The target is NrdH-redoxin, a small redox protein from Actinomycetes, and the binder is an antibody Fv. All structures and binding outcomes here are computational estimates, and none has been measured. Residues are numbered sequentially along each chain, with antibody residues marked heavy or light.

Target: MTLIRKPGCHLCDDAGAVVERVCAEVGAAWEERDITQDEELHRTYWEQIPVVLVDGVQHTFWRVDPDRLRRALTG

Starting design: VH: EVKLHQSGAELVNPGASVKISCKAPGYLFTTTPTEWVKQRPGHGLEWIGEIYPRDGDTNYNEKFKDKATFTADTSSNTAYMQLSSLTSDDSAVYYCAKMYKTYWGQGTTVTVSS VL: DIELTQSPSSMYASLGERVTITCKASQDVYKLFNWFQQKPGKSPKTLIYHADRLADGVPSRFSGSGSGQDYSLIISSLEFEDMGIYYCLQLYSLPETFGGGTKLELK

Folding the sequences together gives this model.
């Protein structure tokens, strides 16, 4: 699971807290990607951050629902 | 510029059900939730709920939990809202919208005969 | 539920005037906040999304500002076509909620 974000982003901090909690609950690995350090990520995602990818597929953006994310990681 | 296309107006009897459709461009349909909104004449707007077409997950406003049911068909890029057990209070214009940049449908007028 | 208090509820303004409409949320909504216009008999049209981003095809005389709980829609120079009702919307927390609307009438 991948969280695409940038520094200084409150919505990204909210999303990160949900992702961390849900991934710990279900035992899923996750990583962060910083759009300020990758021109392709910036061009692709700058308007939608934070973006959550599950198995490389966009799961959600801006808001993360913990129950929906849990179902995506376990289903 | 981007427009969501809704099904046409409905005139229905009390107690009946109606199903409203909302078609979006494919690139937009599966990447954003589809929202549903009610507007009664001379009143404000009420959020009914949303559906995520990719996985079918839904969130309903508690006020509409027993009134509205959402479905989505990714093969046709169309979301649906069914309203059940219609009463005169359900007479309204219903809109679909997409959260990303908030694109609106043209609206579907439902009139419940008294 | 997050309440949006929109002000004023109605107003008159002259062509060319600067118009400001405000909306206060009952808690922080972190710029997940939109403005839209509805003309009589028409569907809503989004003007501003994410607090300060101009929607495609919307004239540059429209702008948005704000953060936290306090948001504003600004029309820099009012045009005849700007008559209608303006609404704010927060989409940070479910249920999504709307302001009560501001009816803008030309003098």
């Amino acid at each position: 699971m991948t969280l695409i974000r940038k520094p200084g982003c409150h919505l990204c901090d909210d999303a990160g807290a949900v992702v961390e909690r849900v991934c710990a609950e279900v035992g899923a690995a996750w990583e962060e990607r910083d759009i300020t350090q990758d021109e392709e990520l910036h061009r692709t995602y700058w308007e939608q951050i934070p973006v959550v990818l599950v198995d490389g597929v966009q799961h959600t953006f801006w808001r993360v629902d913990p129950d929906r994310l849990r179902r995506a990681l376990t289903g | 510029e981007v427009k969501l296309h809704q099904s046409g107006a409905e005139l229905v009897n009390p107690g009946a059900s109606v199903k409203i459709s909302c078609k979006a461009p494919g690139y937009l349909f599966t990447t954003t939730p589809t929202e549903w909104v009610k507007q009664r004449p001379g009143h404000g707007l009420e959020w009914i709920g949303e559906i995520y077409p990719r996985d079918g997950d839904t969130n309903y406003n508690e006020k509409f939990k027993d009134k509205a049911t959402f479905t989505a068909d990714t093969s046709s890029n169309t979301a649906y809202m069914q309203l059940s057990s219609l009463t005169s209070d359900d007479s309204a214009v219903y809109y679909c919208a997409k959260m990303y940049k908030t694109y609106w449908g043209q609206g579907t007028t439902v009139t419940v005969s008294s | 539920d997050i309440e949006l208090t929109q002000s004023p509820s109605s107003m008159y303004a002259s062509l060319g005037e600067r118009v400001t409409i405000t909306c206060k949320a009952s808690q922080d909504v972190y710029k997940l906040f939109n403005w839209f216009q509805q003309k009589p008999g028409k569907s809503p049209k989004t003007l501003i999304y994410h607090a300060d981003r101009l929607a495609d095809g919307v004239p540059s005389r429209f702008s948005g500002s704000g953060s936290g709980q306090d948001y504003s829609l600004i029309i820099s120079s009012l045009e005849f076509e700007d008559m209608g009702i303006y609404y704010c919307l927060q989409l940070y927390s479910l249920p999504e909620t709307f302001g009560g609307g501001t009816k803008l009438e030309l003098k």

The starting design sits over the target's Phe61, Trp62 and Arg63, where a strand runs into a loop. Heavy Thr32 and Tyr100 rest on Phe61, while heavy Tyr100 and light Leu32, His50 and Leu91 surround Trp62. Heavy Glu50 and light Glu96 form salt bridges with Arg63. On one flank, heavy Asp55 and Asp57 pair with the target's helical Arg68 and Arg71, respectively. On the other, light Tyr30 and Tyr92 meet the helix bearing His10, Leu11 and Asp14. Light Tyr49 and Arg53 hydrogen-bond to the target's Glu47.

## Mutant 1

Here is the prediction for heavy Asp57→Leu with light Tyr92→Arg: binding is sharply down. Heavy Leu57, in CDR-H2, lies against the target's Arg68 and Arg71 but cannot keep the salt bridge to Arg71. Light Arg92, in CDR-L3, gains a salt bridge to the target's Asp14 but gives up the tyrosine's contact with Leu11. Either change could be responsible, and the starting design remains the working design.

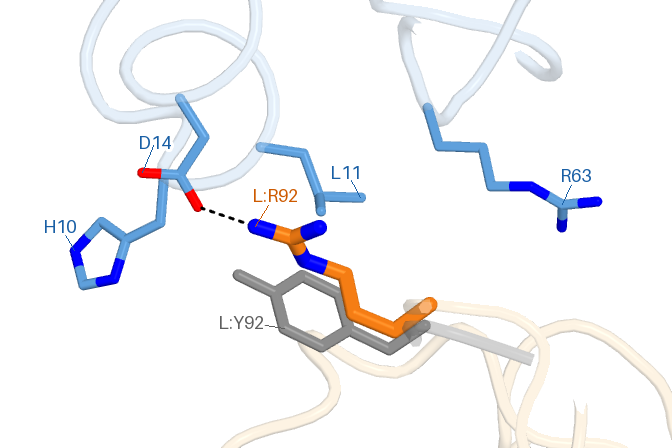
Light Tyr92→Arg near the target's His10, Leu11, Asp14 and Arg63, with the old side chain gray, the new one orange and target residues blue. Here and below, any dashes link polar atoms that lie close in one sampled model; the text counts only contacts that most of the models share.

## Mutant 2

Carrying light Tyr92→Asn and Leu94→Tyr, the binder is predicted to hold the target far more weakly than the working design does. The mutant has no reliable placement, so its contacts cannot be read. It removes a ring that met the target's Leu11 and Asp14, and adds one where a leucine only grazed Arg63. Both changes are dropped.

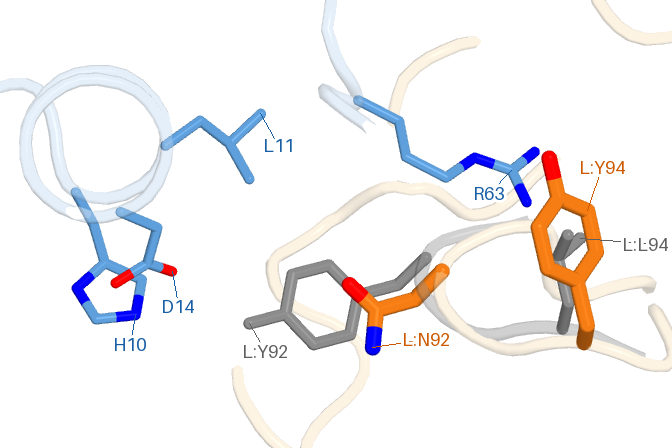
Light Tyr92→Asn and Leu94→Tyr with the target's His10, Leu11, Asp14 and Arg63.

## Mutant 3

The light Leu32→Phe and Arg53→Leu substitutions together greatly reduce predicted affinity. Again the docking is too uncertain to interpret. In the working design, light Leu32 in CDR-L1 touches the target's Leu11 and Trp62, and light Arg53 in CDR-L2 hydrogen-bonds to the backbone of Glu47. A leucine side chain cannot donate that bond, and phenylalanine may be too bulky, but the effects cannot be separated.

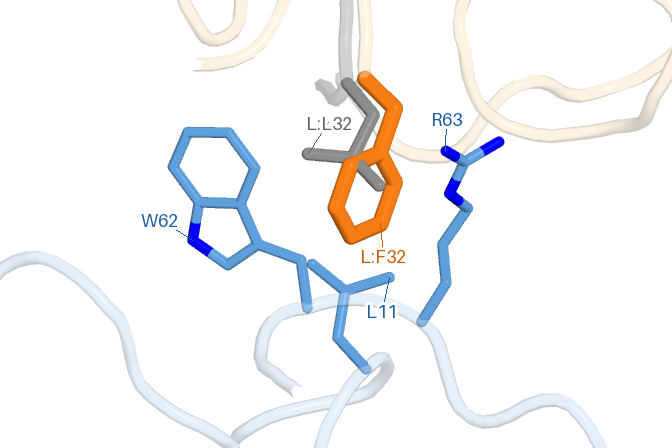
Light Leu32→Phe, laid onto the earlier design's pose, with the target's Leu11, Trp62 and Arg63.

## Mutant 4

All told, the heavy Asp57→Tyr mutant is predicted to bind more strongly. The salt bridge to the target's Arg71 goes, but the tyrosine spreads across Asp65, Asp67, Arg68 and Arg71 and hydrogen-bonds to Asp65. A neutral ring with a polar tip plausibly suits this patch of mixed charge better than a short acid. Elsewhere, light Tyr30 reaches the target's Leu11 and heavy Arg54 eases off its Val57. This becomes the working design.

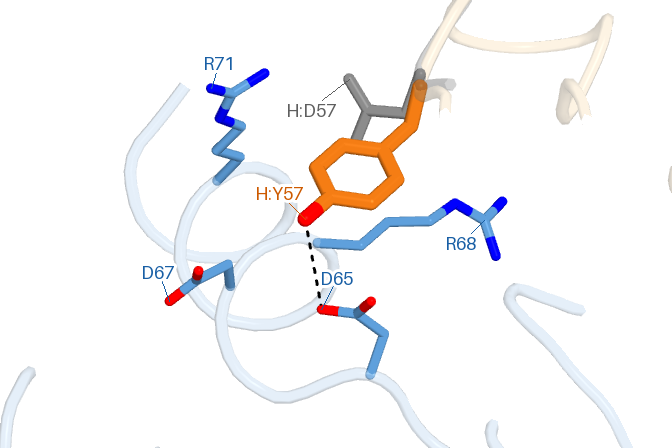
Heavy Asp57→Tyr with the target's Asp65, Asp67, Arg68 and Arg71.

## Mutant 5

If heavy Tyr100→Ala is applied, binding is expected to fall steeply. The CDR-H3 tyrosine lies against both Phe61 and Trp62 of the target, whereas alanine reaches only Trp62. A methyl group probably leaves too much of this aromatic surface uncovered. The tyrosine stays.

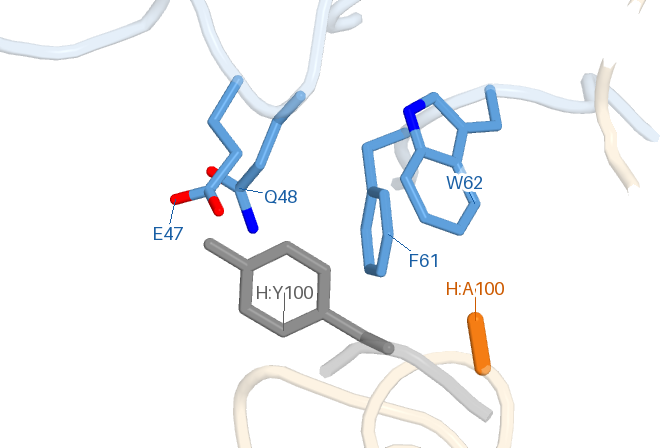
Heavy Tyr100→Ala with the target's Glu47, Gln48, Phe61 and Trp62.

## Mutant 6

Predicted effect on affinity of light Lys31→Glu: beneficial. Neither side chain at this CDR-L1 position makes lasting contact with the target, so the contacts do not explain the gain. The charge reversal might act at a distance or through the shape of the loop. Light Glu31 joins heavy Tyr57 in the working design.

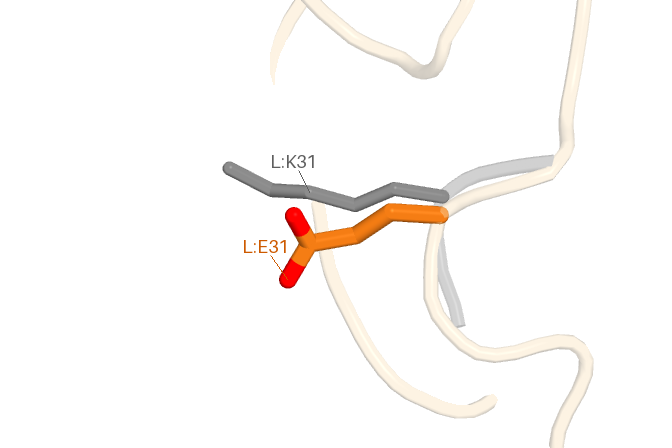
Light Lys31→Glu, with no target residue close enough to be drawn.

## Mutant 7

For heavy Tyr57→Asp with light Leu91→Ala, the computed call is that binding is far down. Heavy Asp57 recovers its salt bridge to the target's Arg71 but abandons Asp65 and Asp67, undoing the favorable change of mutant 4. Light Ala91, in CDR-L3, keeps the backbone hydrogen bond to the target's Arg63 but no longer reaches Trp62, which may add to the cost. Neither is kept.

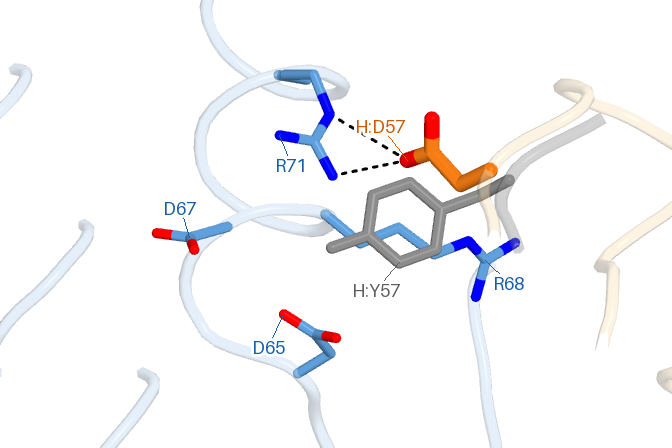
Heavy Tyr57→Asp with the target's Asp65, Asp67, Arg68 and Arg71.

## Mutant 8

With light Tyr49→Leu and Tyr92→His, the modelled interaction is weaker than the working design's. Light Leu49, a framework residue, loses the hydrogen bond to the target's Glu47 and only skims Trp62. Light His92 still bonds to the target's Asp14, but its smaller ring leaves Leu11. Several contacts gained elsewhere apparently do not compensate, and both tyrosines stay.

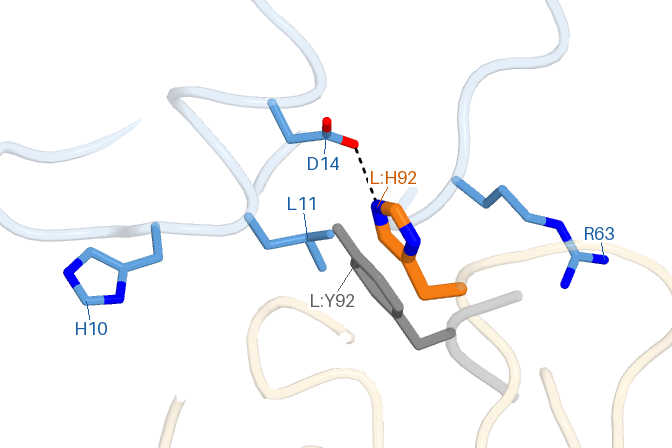
Light Tyr92→His with the target's His10, Leu11, Asp14 and Arg63.

## Mutant 9

Substituting light Leu32→Phe and Arg53→Tyr lowers predicted affinity by a wide margin. Light Phe32 touches the target's Leu11 and Trp62, as leucine does. Light Tyr53 leaves the target's Glu47 and leans on Trp46. Losing Glu47 is the visible difference, but mutant 3 also contains the phenylalanine, so it remains a suspect too. The pair is set aside.

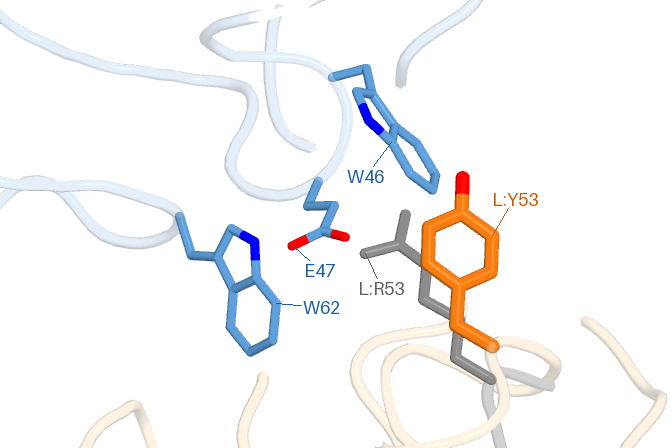
Light Arg53→Tyr with the target's Trp46, Glu47 and Trp62.

## Mutant 10

On balance, the heavy Asp55→Glu mutant is computed to bind more weakly. This CDR-H2 acid keeps its salt bridge to the target's Arg68 but no longer nestles against it. Heavy Tyr100 gains a hydrogen bond to the target's Arg63, and light Leu91 slips off Trp62. With the charge unchanged, the longer, more flexible side chain seems to be a poorer fit. Aspartate stays.

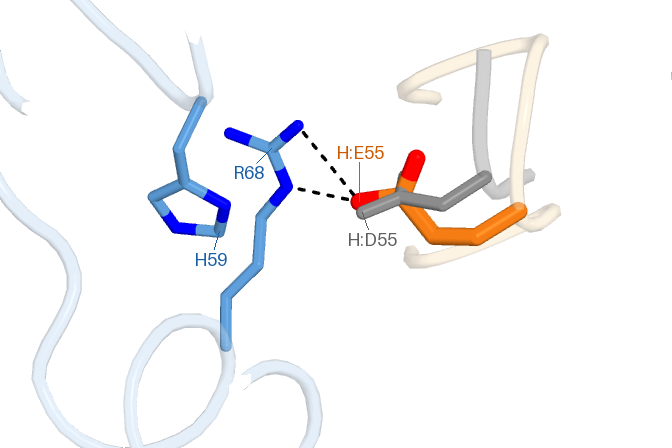
Heavy Asp55→Glu with the target's His59 and Arg68.

## Mutant 11

If heavy Tyr57→Ser and Met99→Pro are applied, binding is expected to drop a long way. Heavy Ser57 touches the target's Arg68 and hydrogen-bonds to Arg71, but loses Asp65 and Asp67. Heavy Pro99 meets the target's Phe61, where methionine only brushed Trp62, and it may also constrain CDR-H3. The lost ring is a likely contributor, though it is not isolated here. Both changes are dropped.

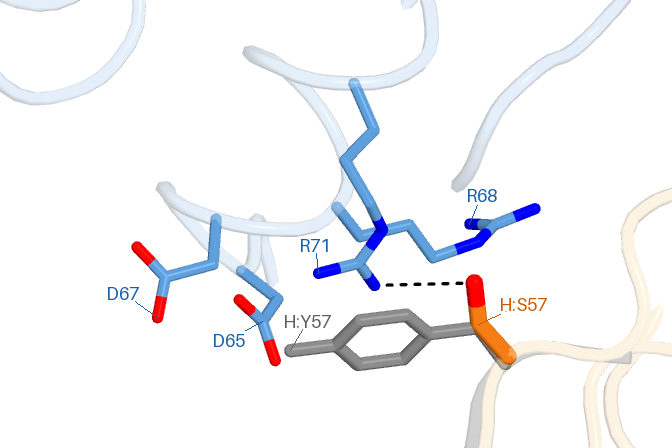
Heavy Tyr57→Ser with the target's Asp65, Asp67, Arg68 and Arg71.

## Mutant 12

Effect on affinity of heavy Tyr100→Lys: essentially none expected. Unlike alanine, lysine is long enough to lie along the target's Phe61 and Trp62, and it hydrogen-bonds to the Phe61 backbone. It also brings positive charge close to Arg63, which loses its salt bridge to light Glu96. These effects may roughly cancel, and the working design keeps tyrosine.

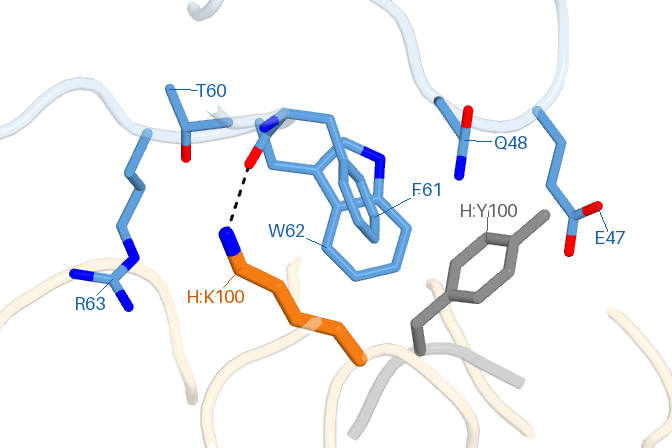
Heavy Tyr100→Lys with the target's Glu47, Gln48, Thr60, Phe61, Trp62 and Arg63.

## Mutant 13

The prediction for light Leu91→Ile is that binding is about flat. Isoleucine preserves both the contact with the target's Trp62 and the backbone hydrogen bond to Arg63. The position seems to accept either branching of a medium-sized hydrophobic side chain. Leucine is retained.

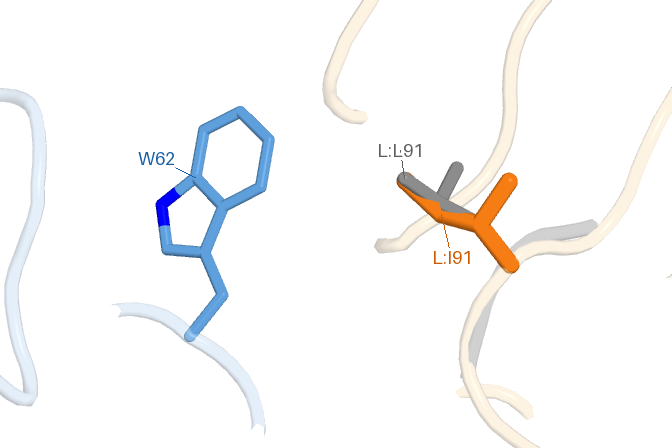
Light Leu91→Ile with the target's Trp62.

## Mutant 14

Carrying heavy Tyr57→Asp and Lys101→Asn, the binder forms a predicted interaction weaker than the working design's. Aspartate again trades broad coverage of the target's Asp65, Asp67 and Arg71 for a salt bridge to Arg71. Heavy position 101, in CDR-H3, stays clear of the target in both forms. Given mutant 4, the reversion is the likelier cause. Neither change is carried forward.

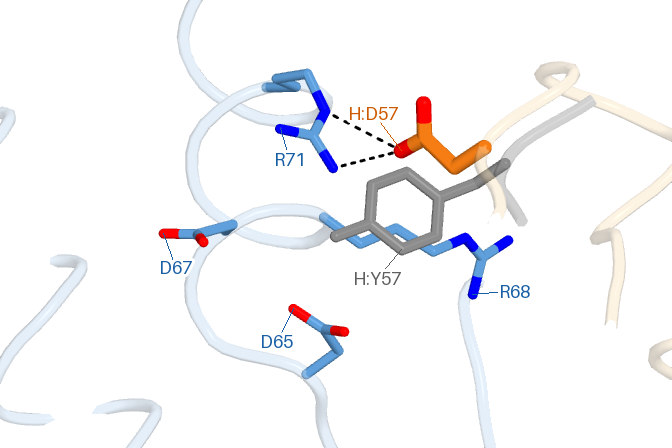
Heavy Tyr57→Asp with the target's Asp65, Asp67, Arg68 and Arg71.

## Mutant 15

The heavy Pro33→Gln and Lys101→Leu substitutions together enhance predicted affinity. Heavy Gln33, in CDR-H1, only grazes the target's Arg63, and heavy Leu101 has no persistent contact. The gains appear at other residues: heavy Met99 settles against the target's Phe61, heavy Tyr100 hydrogen-bonds to the Arg63 backbone, and light Arg53 forms a salt bridge with Glu47. Light Leu91, meanwhile, leaves Trp62. The pair may reseat the loops, though neither change can be credited alone. Both enter the working design.

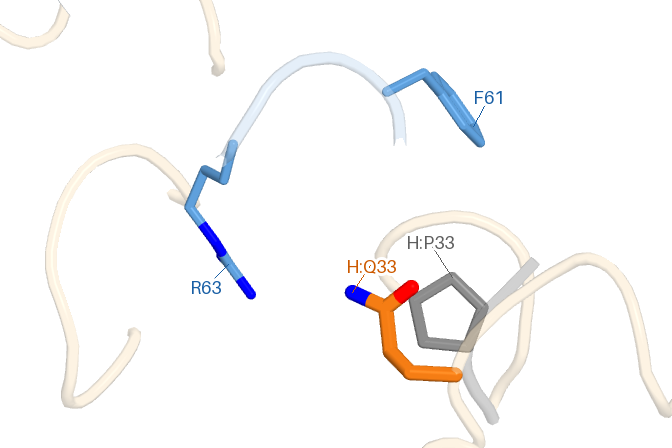
Heavy Pro33→Gln with the target's Phe61 and Arg63.

## Mutant 16

Taken together, heavy Asp55→Glu and light Leu32→Tyr give a mutant predicted to bind much more weakly. Both keep their partners on the target, Arg68 for the acid and Leu11 and Trp62 for the ring. However, light Arg53 loses its close contact and salt bridge with Glu47. The glutamate was already unfavorable in mutant 10, and the bulky tyrosine may further disturb the light chain's seating. Both are dropped.

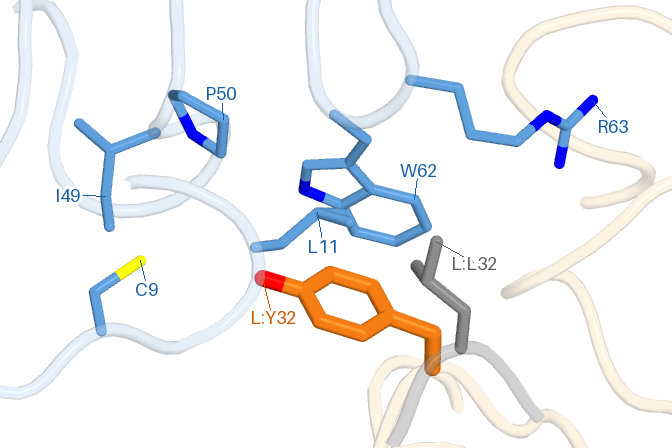
Light Leu32→Tyr with the target's Cys9, Leu11, Ile49, Pro50, Trp62 and Arg63.

## Mutant 17

If heavy Tyr100→Lys is applied to the present working design, binding is expected to go down sharply. The tyrosine now hydrogen-bonds to the backbone of the target's Phe61 and Arg63, while lysine merely lies against Phe61 and Trp62. The salt bridges from heavy Glu50 to Arg63 and from light Arg53 to Glu47 also vanish. The same change was neutral in mutant 12, so its cost appears to depend on context, perhaps because the tyrosine now does more. Tyrosine stays.

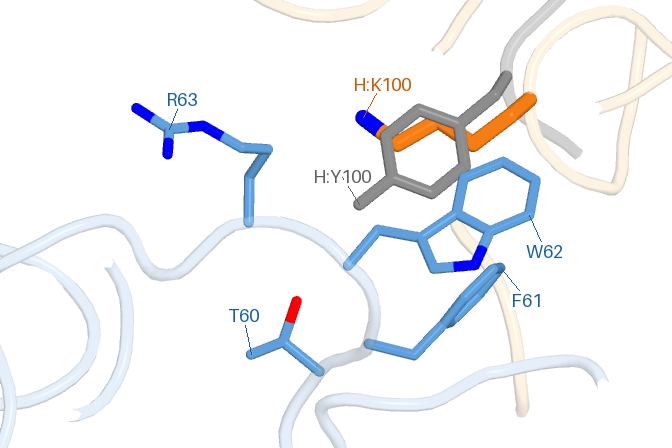
Heavy Tyr100→Lys with the target's Thr60, Phe61, Trp62 and Arg63.

## Mutant 18

Computed effect on affinity of heavy Arg54→Met: about neutral. This CDR-H2 arginine only brushes the target's Val57 and Gln58, and methionine is similarly loose against Gln58 and Arg68. Light Arg53 loses its salt bridge to the target's Glu47 without evident cost. Heavy position 54 appears peripheral, and arginine is retained.

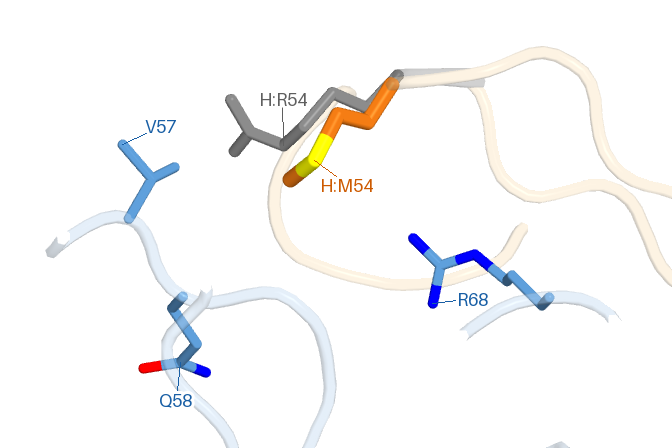
Heavy Arg54→Met with the target's Val57, Gln58 and Arg68.

## The final design

The best design overall is mutant 15, which carries heavy Pro33→Gln, Asp57→Tyr and Lys101→Leu, plus light Lys31→Glu. It is predicted to bind far better than the starting design, with a confidently modelled interface.

Final design: VH: EVKLHQSGAELVNPGASVKISCKAPGYLFTTTQTEWVKQRPGHGLEWIGEIYPRDGYTNYNEKFKDKATFTADTSSNTAYMQLSSLTSDDSAVYYCAKMYLTYWGQGTTVTVSS VL: DIELTQSPSSMYASLGERVTITCKASQDVYELFNWFQQKPGKSPKTLIYHADRLADGVPSRFSGSGSGQDYSLIISSLEFEDMGIYYCLQLYSLPETFGGGTKLELK

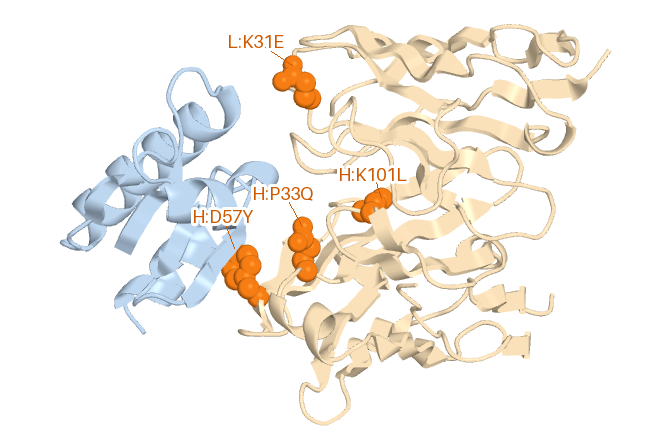
The whole final complex, with the target pale blue, the binder pale orange and the side chains that differ from the start shown as orange spheres.

## What this target wants

The predictions favor broad coverage of the target's Phe61, Trp62 and Arg63. Heavy 100 does best as tyrosine, which combines a large surface with hydrogen bonds to the target's backbone. Alanine appears too small there, and lysine is tolerated only in an earlier background. Heavy Glu50 and light Glu96 supply counter-charges for Arg63, while light 91 accepts leucine or isoleucine.

Along the target's stretch from Asp65 to Arg71, the predictions favor tyrosine at heavy 57, spanning acids and bases alike, and the short aspartate at heavy 55, paired with Arg68. Keeping or restoring a salt bridge is not enough if the surrounding fit suffers.

On the light chain, they favor keeping Tyr92 against the target's Leu11 and Asp14, Leu32 against Leu11 and Trp62, and the hydrogen-bond donors Tyr49 and Arg53 at Glu47. Aromatic rings at light 32 and replacements for the other three look best avoided, although each was tried only alongside another change. Finally, the predictions favor light Glu31 and the heavy Gln33 and Leu101 pair, which hardly touch the target, so positions just behind the interface also deserve attention.